# Antibody Fv variants against mouse laminin subunit gamma-3

Target, mouse laminin subunit gamma-3 (Lamc3): HIRSDFRHGAGGWQIRSMGVSKRPLQWSQSGLLLGLRGGEELSAPKKFLGDQRLSYGQPVILTLQVPPGGSPPPIQLRLEGAGLALSLRPSSLPSPQDTRQPRRVQLQFLLQETSEEAESPLPTFHFQRLLSNLTALSIWTSGQGPGHSGQVLLCEVQLTSAWPQRELAPPASWVET

Starting Fv, numbered sequentially along each chain: VH: EVQLVESGGGLVQPGGSLRLSCAASGFTVSMYYMNWVRQAPGKGLEWVSFISSGGSTWYASWAKGRFTISRDNSKNTLYLQMNSLRAEDTAVYYCAREGRRTFESFDIWGQGTLVTVSS VL: AYDMTQSPSTLSASVGDRVTITCQASQSIGSWLAWYQQKPGKAPKLLIHKASSLESGVPSRFKGSGSGTEFTLTISSLQPDDFATYYCQQYYQFENVDHAFGGGTKVEIK

A model of the two together, with the target as the first chain:
Amino acid sequence: HIRSDFRHGAGGWQIRSMGVSKRPLQWSQSGLLLGLRGGEELSAPKKFLGDQRLSYGQPVILTLQVPPGGSPPPIQLRLEGAGLALSLRPSSLPSPQDTRQPRRVQLQFLLQETSEEAESPLPTFHFQRLLSNLTALSIWTSGQGPGHSGQVLLCEVQLTSAWPQRELAPPASWVET
Amino acid sequence: EVQLVESGGGLVQPGGSLRLSCAASGFTVSMYYMNWVRQAPGKGLEWVSFISSGGSTWYASWAKGRFTISRDNSKNTLYLQMNSLRAEDTAVYYCAREGRRTFESFDIWGQGTLVTVSS
Amino acid sequence: AYDMTQSPSTLSASVGDRVTITCQASQSIGSWLAWYQQKPGKAPKLLIHKASSLESGVPSRFKGSGSGTEFTLTISSLQPDDFATYYCQQYYQFENVDHAFGGGTKVEIK
Repeated sequence: HIRSDFRHGAGGWQIRSMGVSKRPLQWSQSGLLLGLRGGEELSAPKKFLGDQRLSYGQPVILTLQVPPGGSPPPIQLRLEGAGLALSLRPSSLPSPQDTRQPRRVQLQFLLQETSEEAESPLPTFHFQRLLSNLTALSIWTSGQGPGHSGQVLLCEVQLTSAWPQRELAPPASWVET
Repeated sequence: EVQLVESGGGLVQPGGSLRLSCAASGFTVSMYYMNWVRQAPGKGLEWVSFISSGGSTWYASWAKGRFTISRDNSKNTLYLQMNSLRAEDTAVYYCAREGRRTFESFDIWGQGTLVTVSS
Repeated sequence: AYDMTQSPSTLSASVGDRVTITCQASQSIGSWLAWYQQKPGKAPKLLIHKASSLESGVPSRFKGSGSGTEFTLTISSLQPDDFATYYCQQYYQFENVDHAFGGGTKVEIK
């Protein structure tokens, strides 16, 4: 697995925006402040990029901290690679929780295409080609309007791989420290 | 051709149960968020429940504990189990697909099935 | 909760009129709003998603605008086929689907 947990900083994540000046990412002890403006996305560092075909059919897992009375914003995971781009909605959502306390929620994004996208020759081939040379992994959310998404923290991002055994350690290049 | 067809509606007494079905064709149900939306006669639309592509379920507050959304991937069919029915549950029940291109909006709807809860 | 208030509830208009329908969210929902058209005895039909993106096959006389808390659906020149009920829907919050739809606007012939 490849992961960012933000305990020691922003982990190489950056705000990326088309046609506007970059602004600094806001970080706290518990994670990145998820307060994106319109047209902005939160871009992953290079350890998440390159050949990620072992992650096909596996989830990307986002862990958020949501303040009392708050809600996670809609989040899309954008992938770019091999001249292709696509966006994913979460495949798995958390169960209902008590909103009177700060809470952690996990969103999972399955790295897999649907059968409709397979109606032309080999849409699975297109997804796997994208993953063979991943050039961007980004978090998008609505950046419009005041306040709420600016209070939600991104606490962890994990890229899951299909290893055959739990005890086998991934190569050091796949483990963030 | 992408299509959703609801069935299982009918007349039931208060306290009774019904299971609604929504048969999908032209797409794979497990690849989409699937939804139930109801409309009481002469009233507006009301979101009932959804199931995510990975199987996570959410309900309107008034439906929790009485209604259960589920799917059978081998039959490409969405279900709504409705228990402890009340007169205010009388409505046309629609199933709806959340579009992948549109994300979070309902691009395909069934024609609905009428549930009448009456003595 | 992200309650939607839709106005007006009923609107009388003539063919050729410019018609505007408003939805207001109790809290900011960014651009996560859809508009649907429904005719009697039929299922709703998606017109606009993401506040302003026109669905394929929907006439260009339909226009969505707004962000944050206030949104409008405008029909630039009302046609006979446009007499229907229109609903907005927020899809910003998944944790509470209560009151996600506006109350509807019935557009009637004057």

All structures here are predicted, and the binding outcomes are computed from them rather than measured.

## 1. VH R100Q and VL F94L

VH Arg100 grazes target Thr114 and Glu117, while VL Phe94 rests against target Pro72, Leu93 and Pro94. Are R100Q and F94L together likely to make the binder stickier?

No, it is predicted to be far less sticky, and the starting design remains the running best. No reliable pose emerges. Leucine may fill the nonpolar patch less well than phenylalanine, but the effects of the two substitutions cannot be separated.

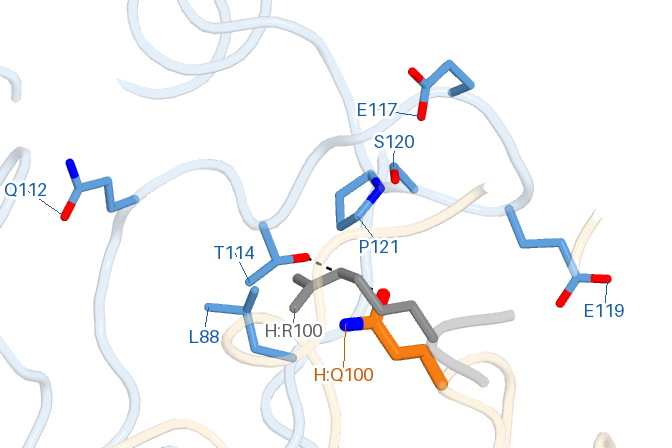
VH R100Q, with the old side chain gray, the new one orange and target residues, including Thr114 and Glu117, blue. In every panel, a dashed line is a polar contact in that particular model; the text counts only contacts that most of the models share.

## 2. VH S53G and VH R100Q

VH Ser53 lightly contacts target Pro90 and Ser91, as VH Arg100 does target Thr114 and Glu117. What do S53G and R100Q do to the strength of the complex?

They weaken it greatly in the prediction, and neither is kept. The Fv cannot be placed with confidence. R100Q is shared with candidate 1, which suggests that a positive charge near target Glu117 matters, although the accompanying substitutions could also explain the losses.

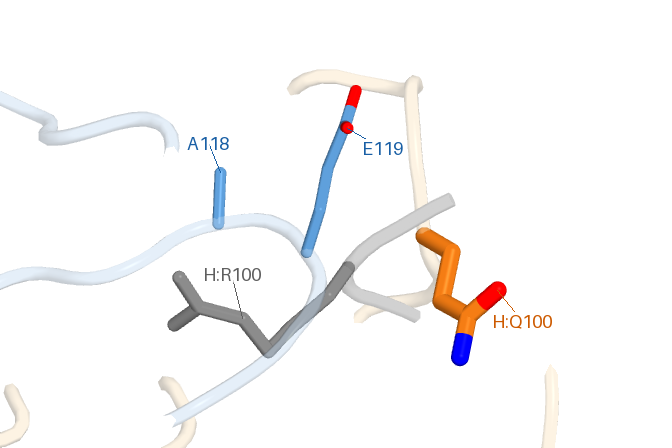
VH R100Q near target Ala118 and Glu119, with the old binder laid onto the new pose.

## 3. VH R101Q and VH E104T

VH Arg101 has no lasting target contact, whereas VH Glu104 forms a salt bridge with target Arg89. Is the R101Q/E104T variant a stronger or weaker binder than the running best?

Neither: it is predicted to be about on par, so the running best stands. The pose shifts, and VH Thr104 only brushes Arg89. VH Phe27 and Arg100 gain hydrogen bonds to target Glu119 and Thr114, respectively, while VH Trp58 loses its bond to target Pro94. The Glu104 salt bridge appears dispensable here, perhaps because the new contacts compensate.

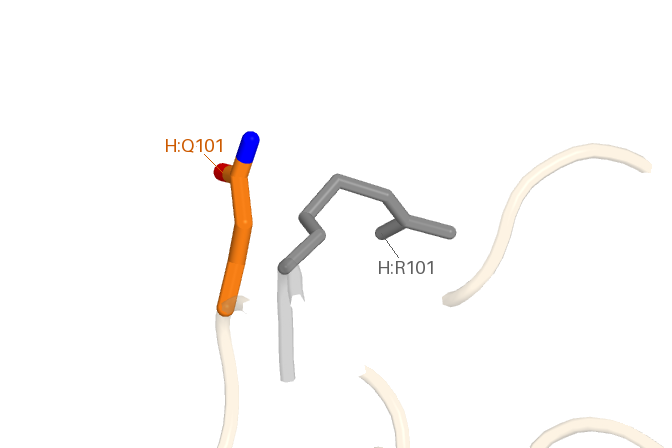
VH R101Q, with no target residue close enough to be drawn.

## 4. VH M31R and VH R101K

VH Met31, in CDR-H1, lies against target Thr114, and VH Arg101, in CDR-H3, has no steady partner. Does the M31R/R101K variant retain less affinity than the running best?

No, it is predicted to hold more, and it becomes the running best. VH Arg31 keeps the Thr114 contact and VH Lys101 just reaches target Glu119, though VH Glu98 packs less closely with target Arg89. Both new side chains are positive and plausibly suit the target's acidic stretch from Glu113 to Glu119, but neither can be credited alone.

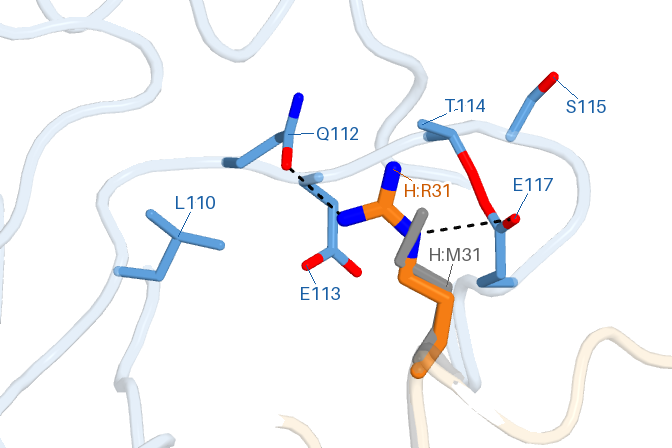
VH M31R with nearby target residues, including Glu113, Thr114 and Glu117.

## 5. VL Q93Y

VL Gln93, in CDR-L3, sits against target Ser71 and hydrogen-bonds to it. How is Q93Y expected to affect complex formation?

Complex formation is predicted to be strongly disfavored, and the substitution is dropped. There is no trustworthy pose to inspect, but a rigid aromatic ring may be too bulky for the space beside Ser71.

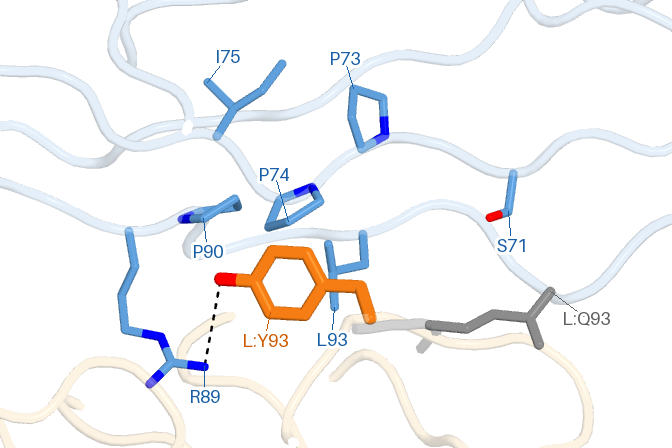
VL Q93Y with target residues including Ser71, Pro73 and Pro74.

## 6. VH R31M and VL Y92A

VH Arg31 contacts target Thr114, and VL Tyr92 lies against target Pro73, Pro74 and Pro146. Is there any binding benefit from R31M with Y92A?

None. The pair is a large predicted liability, yields no dependable pose and is set aside. Alanine removes a ring that suits proline surfaces, a likely cost. However, R31M also undoes part of candidate 4, so the loss cannot be assigned to Y92A alone.

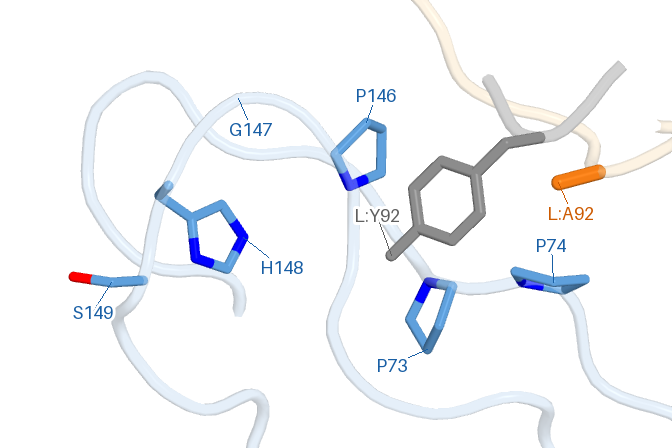
VL Y92A with target residues including Pro73, Pro74 and Pro146.

## 7. VL S31H

VL Ser31, in CDR-L1, makes no consistent contact with the target. Is S31H likely to make the binder stickier?

No, it is expected to be much less sticky, so serine stays. The modelled complex has no convincing pose. Histidine is larger and might crowd its surroundings, but the contacts do not explain this result.

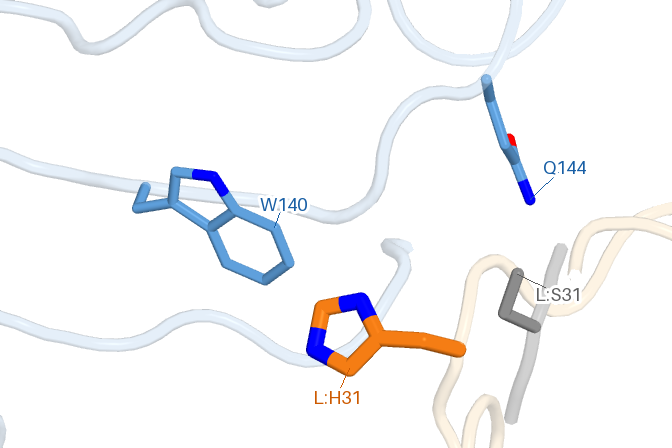
VL S31H with target Trp140 and Gln144.

## 8. VL Q93S

VL Gln93 both touches and hydrogen-bonds to target Ser71. What does Q93S do to the strength of the complex?

It strengthens the modelled complex and joins the running best. VL Ser93 keeps the hydrogen bond without the packing, and VL Gln27 gains a bond to the backbone of target Gly69. Together with candidate 5, this suggests a tight site where a small polar residue lets its neighbors approach the target loop.

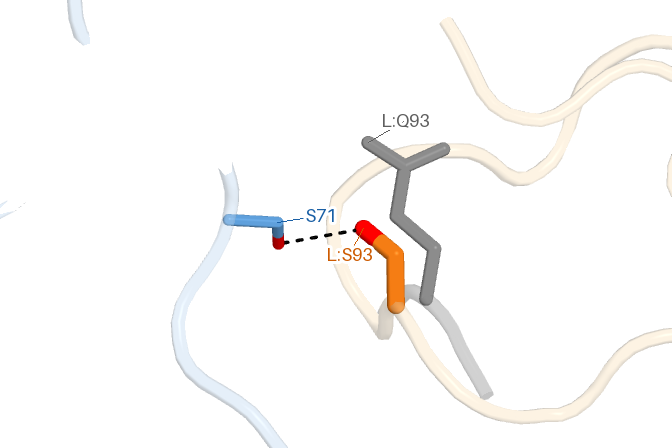
VL Q93S beside target Ser71.

## 9. VH W58F

VH Trp58, in CDR-H2, hydrogen-bonds to the backbone of target Pro94 and leans on target Ser95 and Pro96. Is the W58F variant a stronger or weaker binder than the running best?

It is predicted to be weaker and is not carried forward. VH Phe58 meets target Leu93 and Pro96, but its ring has no hydrogen-bond donor. Losing the Pro94 bond probably outweighs gains elsewhere, such as a bond from VH Tyr32 to target Ser115.

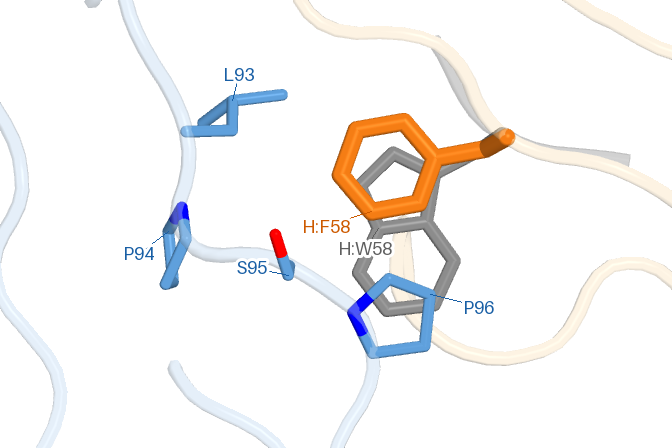
VH W58F with target Leu93, Pro94, Ser95 and Pro96.

## 10. VH R97H

VH Arg97, at the base of CDR-H3, has no stable target contact. Does the R97H variant retain less affinity than the running best?

No, its computed affinity is about the same, and the running best is unchanged. VH His97 also lacks a steady partner, which may explain the tolerance. VH Arg31 gains a salt bridge with target Glu116, and VH Arg100 and Lys101 reach target Ala118, without a clear net benefit.

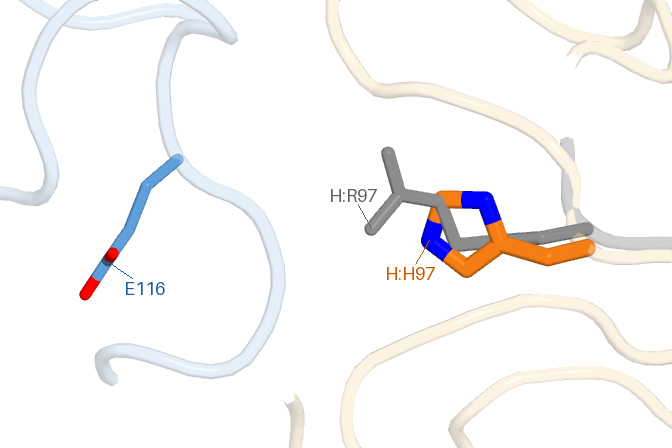
VH R97H with target Glu116.

## 11. VH W58Y

VH Trp58 covers target Ser95 and Pro96 while donating a hydrogen bond to the backbone of target Pro94. How is W58Y expected to affect complex formation?

Complex formation is predicted to be favored, and this candidate becomes the running best. VH Tyr58 contacts target Leu93 and Pro96, as phenylalanine does, yet keeps the Pro94 bond. VL Glu95 also gains contact with target Thr99. Tyrosine seems to combine the fit of the smaller ring with the donor that phenylalanine lacks.

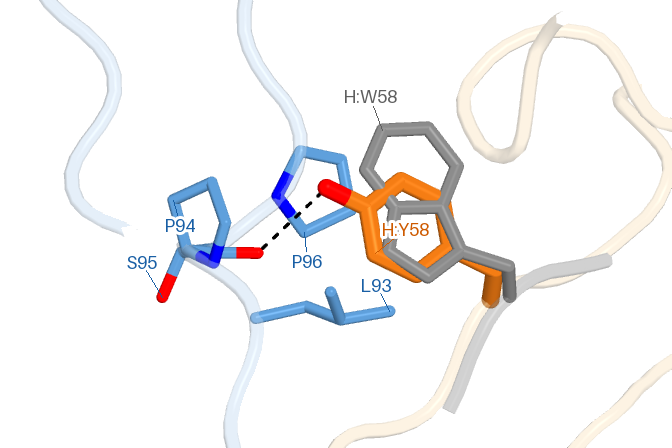
VH W58Y with target Leu93, Pro94, Ser95 and Pro96.

## 12. VH E98K

VH Glu98, in CDR-H3, forms a salt bridge with target Arg89. Is there any binding benefit from E98K?

None. It is a severe predicted liability, so glutamate stays. VH Lys98 hardly contacts Arg89, and VL Glu95 loses touch with target Thr99. Replacing an attractive charge pair with a repulsive one is the likely cause, and new hydrogen bonds from VH Arg31 do not make up for it.

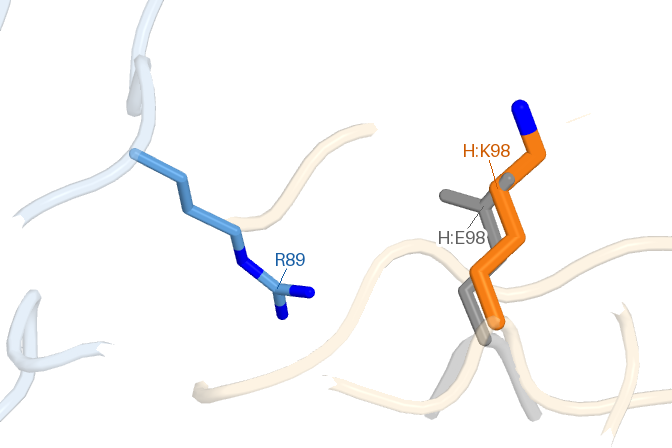
VH E98K beside target Arg89.

## 13. VL S93Y

VL Ser93 hydrogen-bonds to target Ser71. Is S93Y likely to make the binder stickier?

No, the prediction is for a far less sticky binder, and serine is retained. The pose shifts, with VL Tyr93 touching and hydrogen-bonding to target His148 instead. VL Tyr2, in the framework, loses its hold on Ser71, and VH Arg100 leaves target Glu117. As in candidate 5, tyrosine appears too large to fit beside Ser71.

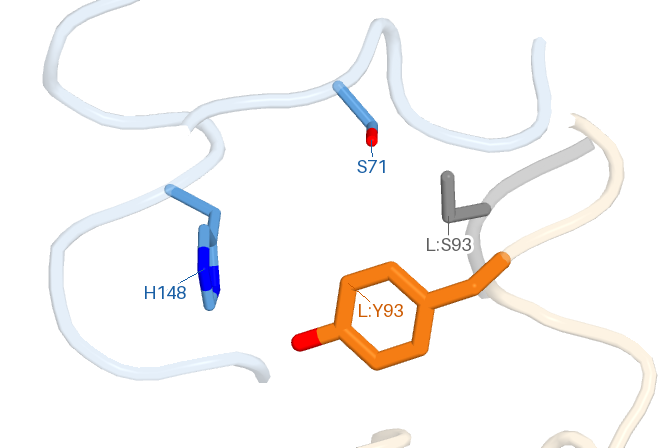
VL S93Y with target Ser71 and His148.

## 14. VL Y92D

VL Tyr92, in CDR-L3, rests on target Ser71, Pro73 and Pro74. What does Y92D do to the strength of the complex?

It sharply weakens the modelled complex and is not kept. Of those contacts, VL Asp92 retains only Pro74. The pose moves, separating VL Tyr2 from Ser71 and VH Arg100 from target Glu117. A short, charged side chain is probably a poor replacement for a ring against prolines, which is consistent with candidate 6.

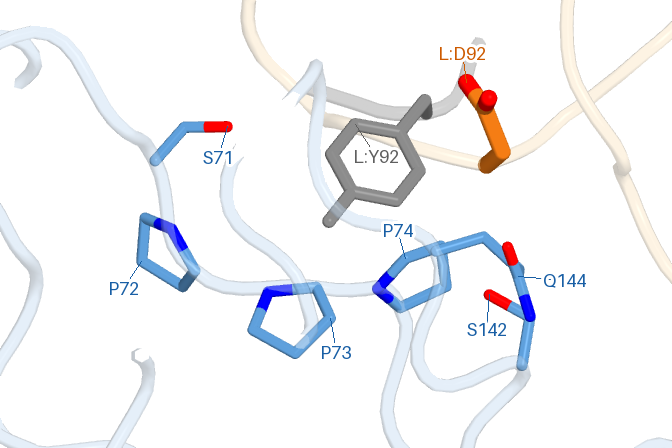
VL Y92D with target residues including Ser71, Pro73 and Pro74.

## The best design and what the target favors

Candidate 11 is the overall best and is predicted to bind far better than the start. It carries VH M31R, W58Y and R101K, plus VL Q93S.

Its sequence: VH: EVQLVESGGGLVQPGGSLRLSCAASGFTVSRYYMNWVRQAPGKGLEWVSFISSGGSTYYASWAKGRFTISRDNSKNTLYLQMNSLRAEDTAVYYCAREGRKTFESFDIWGQGTLVTVSS VL: AYDMTQSPSTLSASVGDRVTITCQASQSIGSWLAWYQQKPGKAPKLLIHKASSLESGVPSRFKGSGSGTEFTLTISSLQPDDFATYYCQQYYSFENVDHAFGGGTKVEIK

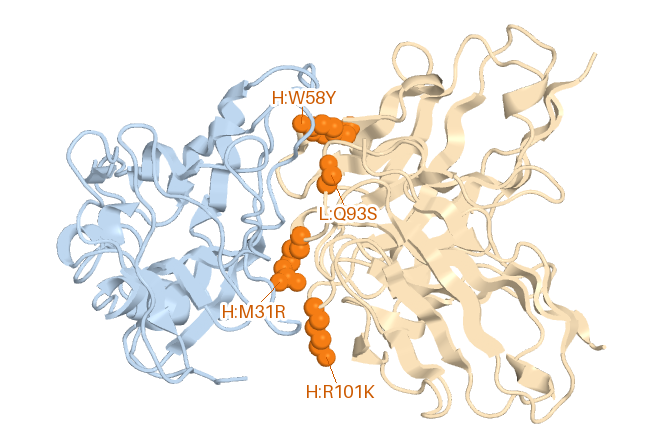
The whole final complex, with the target pale blue, the binder pale orange and side chains that differ from the start as orange spheres.

The predictions favor aromatic rings against the target's proline-rich loops. VL Tyr92 covers target Pro73 and Pro74, while VL Phe94 and VH Tyr33 and Phe50 gather around target Leu93, although these last three are never varied alone. At VH 58, a ring that also donates a hydrogen bond is preferred, with tyrosine ahead of tryptophan. At VL 93, a small polar partner for target Ser71 fares best.

They also favor complementary charges: VH Glu98 opposite target Arg89 and, less certainly, basic residues at VH 31, 100 and 101 along the target's acidic stretch.

They argue against lysine at VH 98, phenylalanine at VH 58, tyrosine at VL 93 and loss of the ring at VL 92. Histidine at VL 31 is disfavored too, showing that a position without steady contacts is not necessarily free to change.